How does a binder hold on to a surface where acidic side chains, which are costly to strip of water, lie among exposed aromatic rings? That is the problem posed by this site on a Deinococcus protein containing a PadR transcription regulator N-terminal domain.

Target sequence: MPPTAQLNRNAIRVMALLYHGTAGQHYGLSIGRALEMGNGTLYPILDKLETWGLIGAQLEALEGEGRRPRWYYHLTAAGMRRYEEERHVLFPGGAEVRRA

Starting nanobody (VHH) sequence: EVQLVESGGGLVQPGGSLRLSCAASGFTFSDYYLSWVRQAPGKGLEWIGRIGRSGYTEYNPSLKSLVTISRDNSKNTLYLQMNSLRAEDTATYYCARSLSGNISDPLSGLDYWGQGTTVTVSS

In silico complex, binder last:
């Protein structure tokens, strides 16, 4: 069994976006734009989070649109619990404002 | 037709190094997590490691210092570099794919396997 994942601040930022975001709207480009995070930083983080079961990845079901399907991401139940343990990294006073 | 074909096996002396390749075809290689697994004669399967779609790797802790996994998505090829080989590394080496990246059981979810390439470490 692999050990517990060690997460840097950028990984926690990705998890925060997914934790507070709307389901079904998070693919690589949208996450990168929202966090101002380049592909070379973002995609290895997504690999790691998926490897440790903290996010799920689903390939878009296209209805004959001709473009390559996108990978969409969401926190798993384990990912939600792990973000709740880590959120102090981003909000050290505990003052995290949830979206309306 | 999905194909995974391992190559690069053979006879190598103890202390030697060897690089195995796994050529993939018939599926979108860049969508898959890929694993190396080995089976020594008369033994069970031993997971070596896995590489993610974008290159993140995890390894069996007992093998971590001896192996490096890499992939080249432009060539649809997975690689295993092995160093400081010993007689106990004699095995058939398989590559295998999974769509899911979850590693909770590293042999679970491997939905297609190559035929294997045999490595023999002997003086």
């Amino acid at each position: 069994m692999p050990p517990t994942a060690q997460l840097n601040r950028n990984a926690i930022r990705v998890m925060a976006l997914l934790y507070h975001g709307t389901a079904g709207q998070h693919y690589g480009l949208s996450i990168g734009r929202a966090l101002e995070m380049g592909n070379g930083t973002l995609y290895p983080i997504l690999d790691k989070l998926e490897t440790w079961g903290l996010i799920g990845a689903q390939l878009e079901a296209l209805e004959g649109e001709g473009r390559r399907p996108r990978w969409y991401y969401h926190l798993t139940a384990a990912g939600m619990r792990r973000y709740e343990e880590e959120r102090h990294v981003l909000f050290p006073g505990g003052a995290e404002v949830r979206r309306a | 037709e999905v194909q995974l074909v391992e190559s690069g096996g053979g006879l190598v002396q103890p202390g030697g190094s060897l690089r195995l390749s796994c050529a993939a075809s018939g599926f979108t290689f860049s969508d898959y997590y890929l694993s190396w697994v080995r089976q020594a004669p008369g033994k069970g399967l031993e997971w070596i490691g896995r590489i993610g779609r974008s290159g993140y790797t995890e390894y069996n802790p007992s093998l971590k210092s001896l192996v490096t996994i890499s992939r080249d998505n432009s060539k649809n090829t997975l690689y295993l570099q092995m160093n400081s080989l010993r007689a106990e590394d004699t095995a058939t080496y398989y590559c295998a794919r999974s769509l899911s990246g979850n590693i909770s059981d590293p042999l679970s979810g491997l939905d297609y396997w190559g035929q294997g390439t045999t490595v023999t470490v002997s003086s």

Every structure and ranking here is a computer prediction, and none is measured. Residues are numbered sequentially along each chain, not by an antibody scheme. Each candidate makes substitutions in the running best, initially the starting nanobody, whose binding loops are CDR1, CDR2 and CDR3.

## Candidate 1: position 28

What does p.Thr28Met do in CDR1, where the threonine only grazes target Arg68?

The candidate ranks about level with the starting design, which stays the running best. Methionine also just grazes Arg68, so this position probably contributes little.

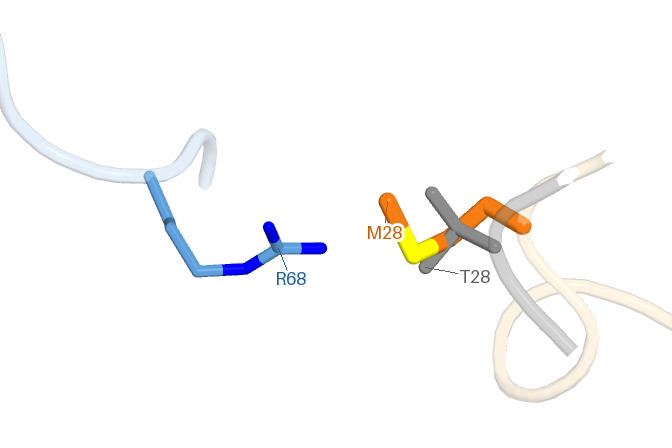
Close-up of p.Thr28Met, with the old side chain gray, the new one orange and target Arg68 blue. The close-ups each come from a single predicted structure, whose polar contacts are dashed; some don't hold up in repeat predictions, and the text doesn't count them.

## Candidate 2: position 54

In CDR2, Ser54 rests against target Tyr43 and hydrogen-bonds through its backbone to target Asp47. How does p.Ser54Thr fare?

It ranks lower and is dropped. No reliable pose emerges, so crowding by threonine's extra methyl group is only a possible explanation.

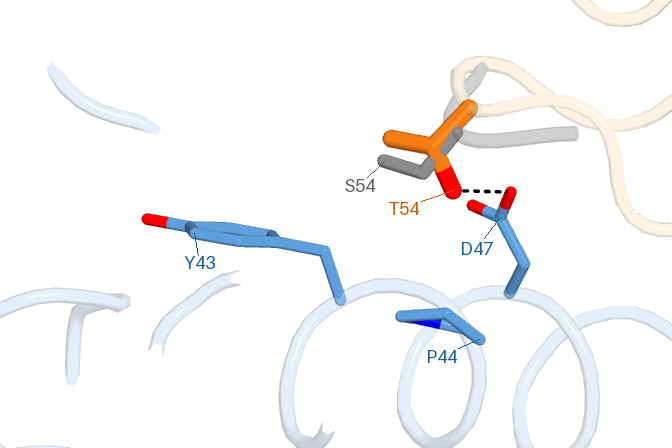
The p.Ser54Thr substitution with target Tyr43, Pro44 and Asp47.

## Candidate 3: position 53

Arg53 in CDR2 forms a salt bridge with target Glu50, lies against target Trp71 and makes a backbone hydrogen bond to target Asp47. What follows from p.Arg53Tyr?

This candidate ranks far lower, and its placement is uncertain. Tyrosine could plausibly pack against tryptophan, but it has no positive charge to pair with glutamate, which may explain the loss.

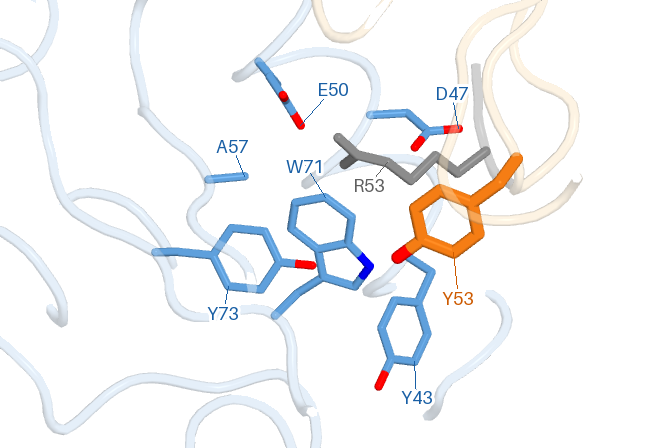
The p.Arg53Tyr variant laid onto the earlier pose, with target Asp47, Glu50 and Trp71.

## Candidate 4: position 33

Where does p.Tyr33His rank, given that this CDR1 tyrosine both presses against and hydrogen-bonds to target Glu50?

It ranks higher and becomes the running best. Histidine keeps both interactions. Elsewhere, binder Ile103 gains contact with target Trp52, while binder Gly101 loses its backbone hydrogen bond to Glu50. The smaller ring may satisfy the acid while letting neighbouring loops settle more comfortably.

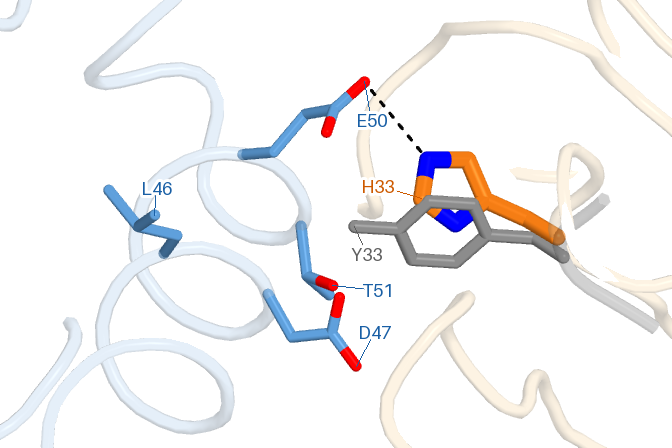
The p.Tyr33His substitution with target Asp47, Glu50 and Thr51.

## Candidate 5: positions 53, 55 and 100

Binder Arg53 engages target Asp47, Glu50 and Trp71; the backbone of binder Gly55 bonds to Asp47; and Ser100 in CDR3 brushes Glu50. What happens with p.Arg53Thr, p.Gly55Ile and p.Ser100Ile together?

The trio ranks far lower and yields no dependable structure. Losing arginine's salt bridge is a plausible cause, though the three effects cannot be separated.

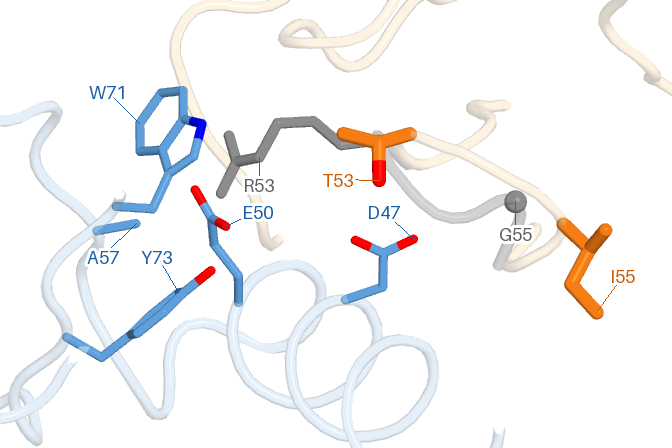
The p.Arg53Thr and p.Gly55Ile substitutions laid onto the earlier pose, with target Asp47, Glu50 and Trp71.

## Candidate 6: position 52

Gly52 in CDR2 makes only faint contact with target Asp47. What comes of adding a methyl group through p.Gly52Ala?

The design ranks lower. Alanine does pack against Asp47, but binder Arg53 and Tyr56 lose their backbone hydrogen bonds to that acid. The methyl seems to take up room the loop needs to close around it.

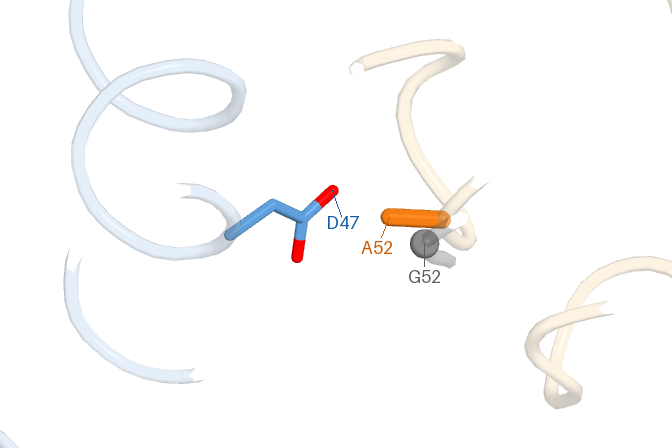
The p.Gly52Ala substitution with target Asp47.

## Candidate 7: positions 31, 55 and 102

Asp31 in CDR1 forms a salt bridge with target Arg68 and leans on target Trp71. Binder Gly55 bonds through its backbone to target Asp47, and Asn102 in CDR3 sits against target Gly53. How do p.Asp31Leu, p.Gly55His and p.Asn102Thr fare together?

They rank higher, and all three enter the running best. Leu31 gives up the salt bridge, meeting target Pro69 and making a backbone hydrogen bond to Trp71. His55 and Thr102 keep their predecessors' contacts, while binder Ile103 stops packing against target Thr51. Leucine may suit its nonpolar neighbours, but this comparison credits no single substitution.

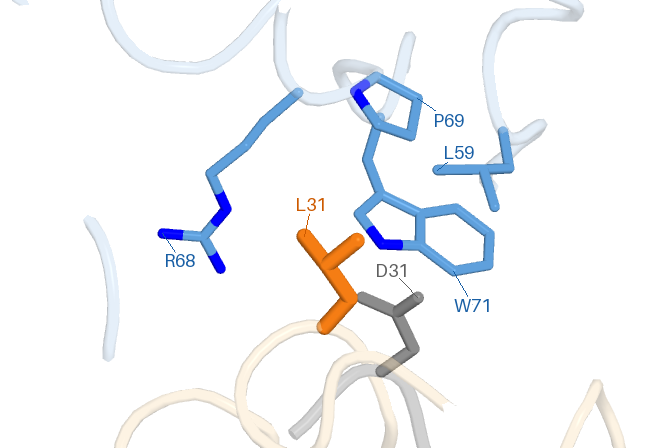
The p.Asp31Leu substitution with target Leu59, Arg68, Pro69 and Trp71.

## Candidate 8: position 52

What is the effect of p.Gly52Ser, which puts a small polar side chain where glycine skims target Asp47?

It ranks far lower, with no trustworthy pose. Although a hydroxyl can bond to aspartate, the alanine result suggests that space is the limitation here.

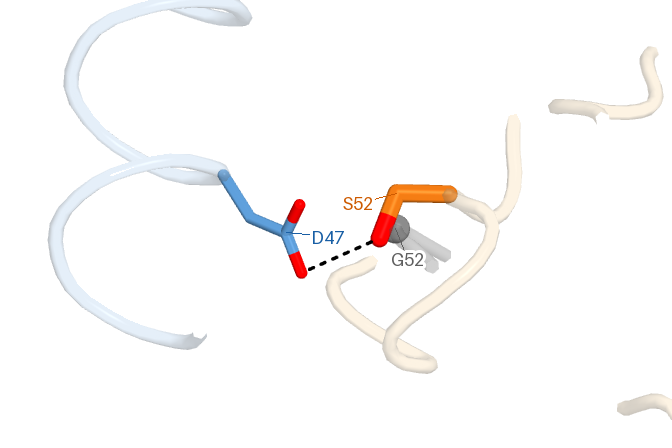
The p.Gly52Ser substitution with target Asp47.

## Candidate 9: positions 31, 33 and 102

Binder Leu31 contacts target Pro69 and Trp71, binder His33 bonds to target Glu50, and binder Thr102 rests on target Gly53. Where do p.Leu31Phe, p.His33Tyr and p.Thr102Asn leave the design?

It ranks lower than the running best. Phe31 spreads across target Leu59, Pro69 and Trp71, Tyr33 bonds to target Asp47 and Glu50, and Asn102 makes only glancing contacts. Binder Gly101 regains its bond to Glu50, but binder Arg50 loses one to target Thr51. Restoring tyrosine may contribute, since histidine was preferred in candidate 4.

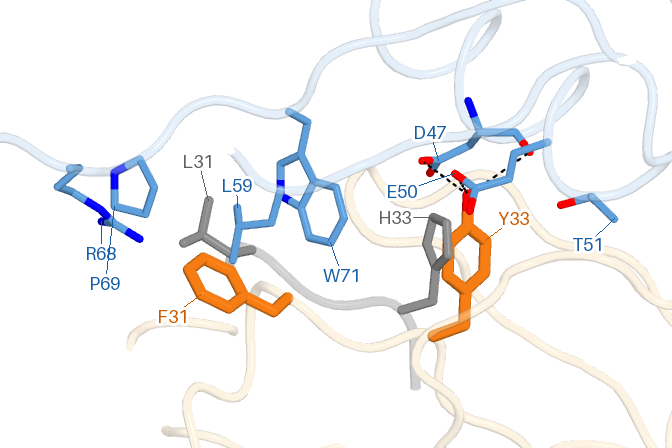
The p.His33Tyr and p.Leu31Phe substitutions with target Asp47, Glu50, Leu59, Pro69 and Trp71.

## Candidate 10: position 103

Ile103 in CDR3 shares a backbone-to-backbone hydrogen bond with target Thr51 and nestles against target Trp52. What does p.Ile103Gln do?

The candidate ranks far lower and cannot be placed with confidence. Polar glutamine is probably a poor replacement for a branched hydrocarbon beside the tryptophan ring.

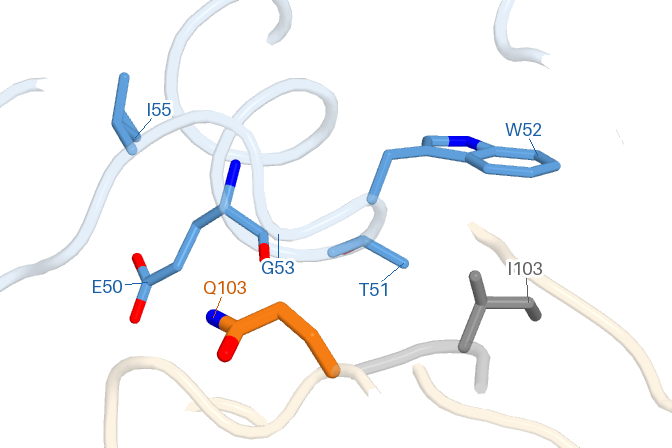
The p.Ile103Gln variant laid onto the earlier pose, with target Thr51 and Trp52.

## Candidate 11: position 102

Binder Thr102 packs against target Gly53. What happens when p.Thr102Ser removes its methyl group?

The result ranks higher and takes over as the running best. Serine only skims the target from Glu50 to Gly53, while binder Ile103 recovers its packing against target Thr51. Less bulk here may let that neighbour seat more closely.

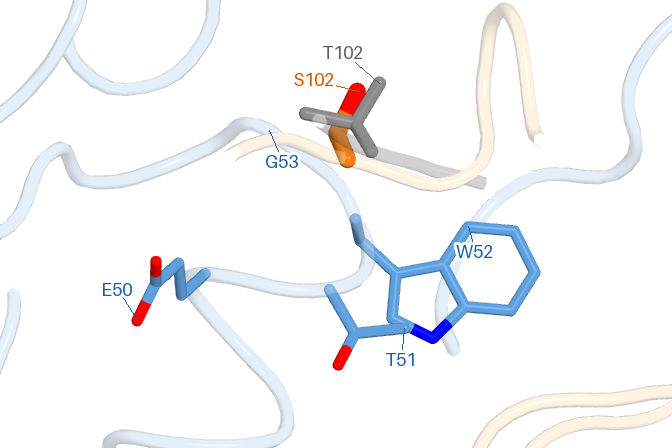
The p.Thr102Ser substitution with target Glu50, Thr51, Trp52 and Gly53.

## Candidate 12: positions 31, 56 and 102

Tyr56 in CDR2 lies across target Asp47, Lys48 and Thr51, hydrogen-bonding to target Trp52 and, by its backbone, to Asp47. Binder Leu31 rests on target Trp71, and binder Ser102 skims target Glu50 to Gly53. How do p.Leu31Thr, p.Tyr56Phe and p.Ser102Gly perform?

Together they rank far lower, leaving the pose unresolved. Phenylalanine lacks the hydroxyl that presumably bonds to Trp52, but either accompanying substitution could also matter.

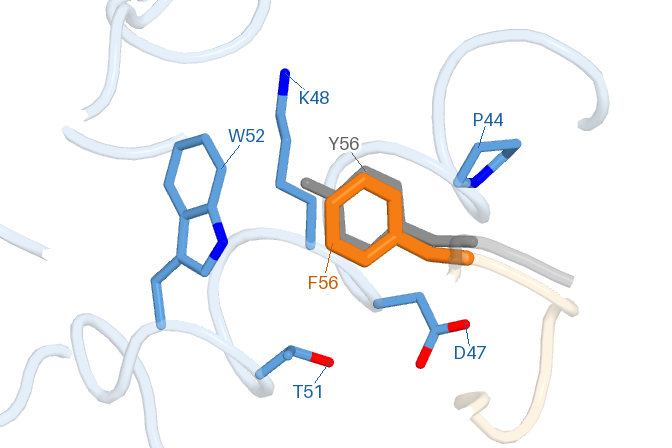
The p.Tyr56Phe substitution with target Asp47, Lys48, Thr51 and Trp52.

## Candidate 13: position 33

Binder His33 touches and hydrogen-bonds to target Glu50. What does p.His33Tyr do on its own?

The reversal ranks far lower. Tyrosine keeps those contacts and adds a hydrogen bond to target Asp47, while binder Ser54 trades packing against Asp47 for target Pro44. The larger ring may nudge CDR2 out of place, outweighing the added bond.

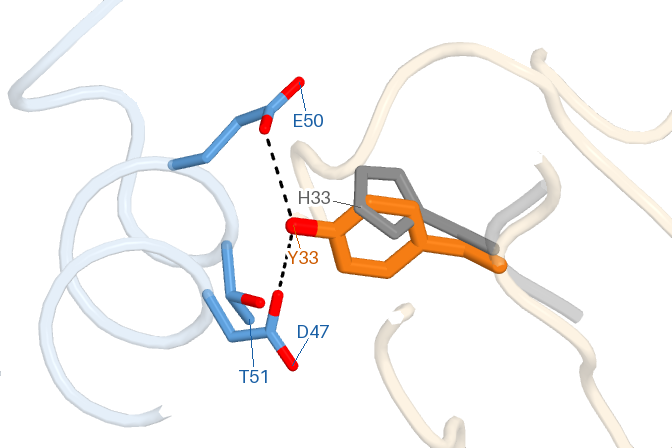
The p.His33Tyr substitution with target Asp47, Glu50 and Thr51.

## Candidate 14: position 55

Binder His55 bonds to target Asp47 through its backbone. What follows when p.His55Gly removes the side chain?

The design ranks far lower, which shows that histidine matters in the running best. The backbone bond survives, but packing is lost between binder Leu31 and target Trp71, and between binder Ser54 and Asp47. Histidine may therefore act indirectly, steadying a loop that glycine leaves flexible.

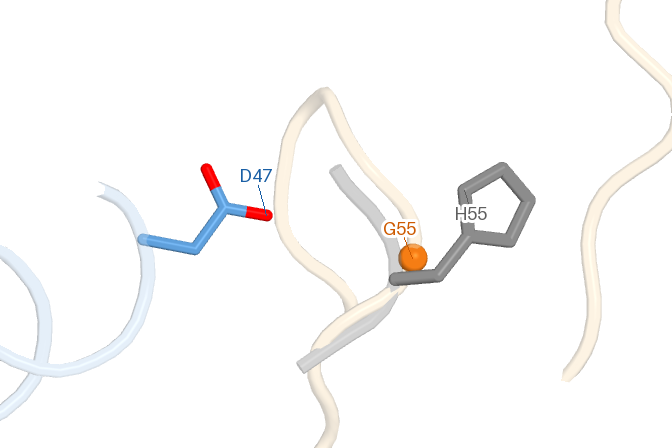
The p.His55Gly substitution with target Asp47.

## Candidate 15: position 58

Glu58 in CDR2 lies against target Thr51 and Trp52. How does the aromatic replacement p.Glu58Phe rank?

It ranks far lower. Phenylalanine still meets Trp52 and reaches target Pro2, but leaves Thr51. These contacts do not clearly explain so large a fall.

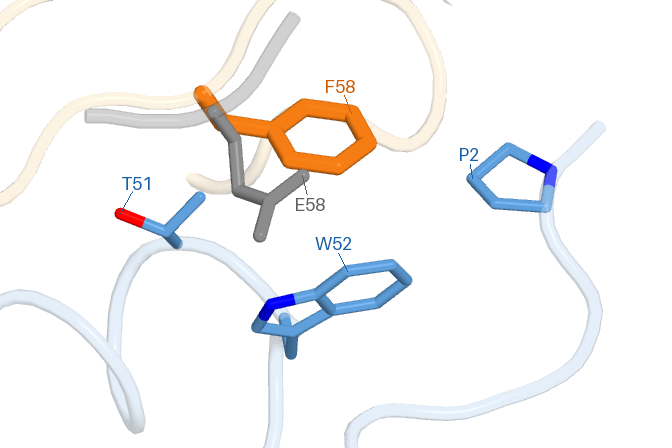
The p.Glu58Phe substitution with target Pro2, Thr51 and Trp52.

## Candidate 16: positions 50, 100 and 102

Arg50 in CDR2 touches and hydrogen-bonds to target Thr51. Binder Ser100 brushes target Glu50, and binder Ser102 skims that residue and the next three. What comes of p.Arg50Lys, p.Ser100Met and p.Ser102Ala?

This combination ranks far lower. Lys50 touches Thr51 without the bond, Met100 finds no lasting partner, and Ala102 grazes only Glu50. Binder Glu58 gains a hydrogen bond to target Trp52, but binder Ser54 and Leu99 lose packing against target Asp47 and Trp71, respectively. Lysine's shorter reach may be part of the cause, though it is not tested alone.

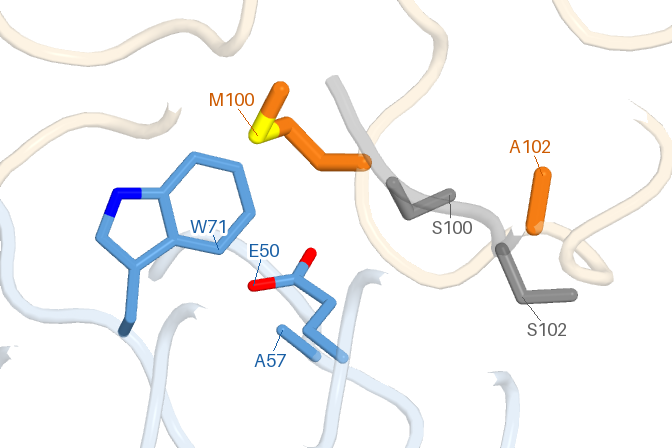
The p.Ser102Ala and p.Ser100Met substitutions, with the old binder laid onto the new pose and target Glu50, Ala57 and Trp71 drawn.

## Candidate 17: positions 54, 100 and 103

Binder Ser54 contacts target Tyr43 and Asp47, binder Ser100 grazes target Glu50, and binder Ile103 engages target Thr51 and Trp52. Where does a candidate with p.Ser54Asn, p.Ser100Val and p.Ile103Glu land?

It ranks far lower, without a credible pose. Earlier single substitutions suggest that positions 54 and 103 are sensitive, and glutamate brings negative charge toward an acidic helix, but the blame cannot be apportioned.

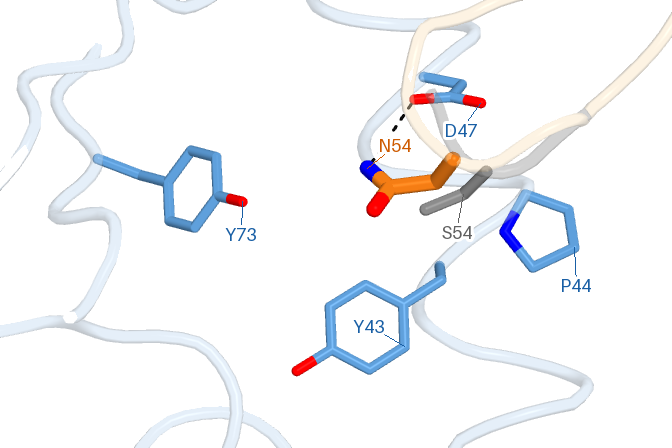
The p.Ser54Asn substitution with target Tyr43, Pro44 and Asp47.

## Candidate 18: position 102

What does p.Ser102Ile do where the serine lightly touches target Glu50 to Gly53?

It ranks far lower. Isoleucine packs against Gly53, and binder Ile103 loses its packing against target Thr51, as seen with threonine at 102. Binder Leu31 swaps packing for a backbone bond at target Trp71, and binder Ser54 shifts its packing from target Asp47 to Pro44. A branched side chain here seems to unseat its neighbour.

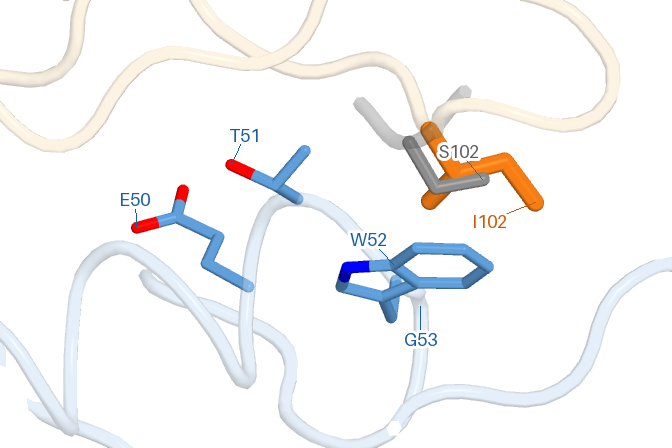
The p.Ser102Ile substitution with target Glu50, Thr51, Trp52 and Gly53.

## Candidate 19: position 52

Binder Gly52 remains in slight contact with target Asp47. How does p.Gly52Asp compare?

It ranks far lower, and no arrangement is reliably predicted. Aspartate probably adds charge repulsion to the crowding suspected for alanine and serine.

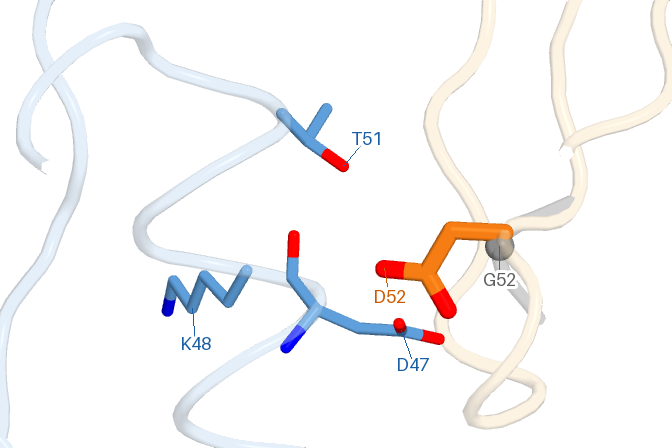
The p.Gly52Asp variant laid onto the earlier pose, with target Asp47, Lys48 and Thr51.

## What the target asks of a binder

The overall best is candidate 11, which carries p.Asp31Leu, p.Tyr33His, p.Gly55His and p.Asn102Ser relative to the start. It ranks far higher than the starting nanobody, and its interface is predicted with moderate confidence.

Its sequence: EVQLVESGGGLVQPGGSLRLSCAASGFTFSLYHLSWVRQAPGKGLEWIGRIGRSHYTEYNPSLKSLVTISRDNSKNTLYLQMNSLRAEDTATYYCARSLSGSISDPLSGLDYWGQGTTVTVSS

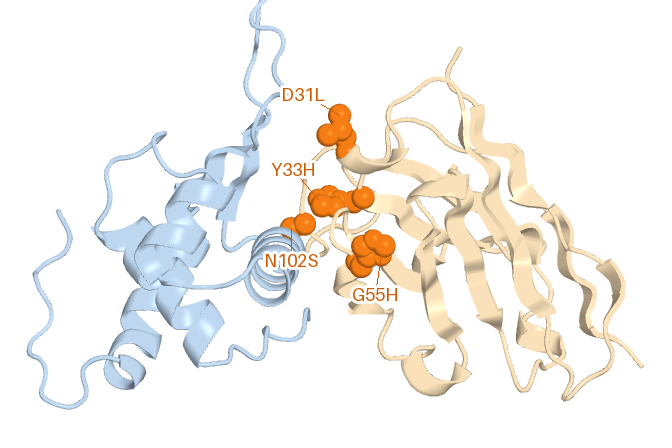
The whole final complex, with the target pale blue, the binder pale orange and side chains that differ from the start as orange spheres.

The predictions favor a CDR2 loop that surrounds target Asp47 with backbone hydrogen bonds from binder Arg53, Ser54, His55 and Tyr56, with Gly52 apparently leaving room. Target Glu50 is best met by the binder's positive Arg53 and compact, polar His33. Around target Thr51 and Trp52, the favored binder combines hydrogen bonds from Arg50 and Tyr56 with packing from Glu58 and hydrophobic Ile103, whose backbone also bonds to Thr51, beside a small Ser102. Binder Leu31, Arg53 and Leu99 cover target Trp71.

They argue against adding a side chain at binder position 52, removing the charge at 53, branching at 54 or 102, or making 103 polar. Tyrosine at 33, glycine at 55 and phenylalanine at 58 are also disfavored. In these models, a contact gained at one position often comes at the cost of others nearby.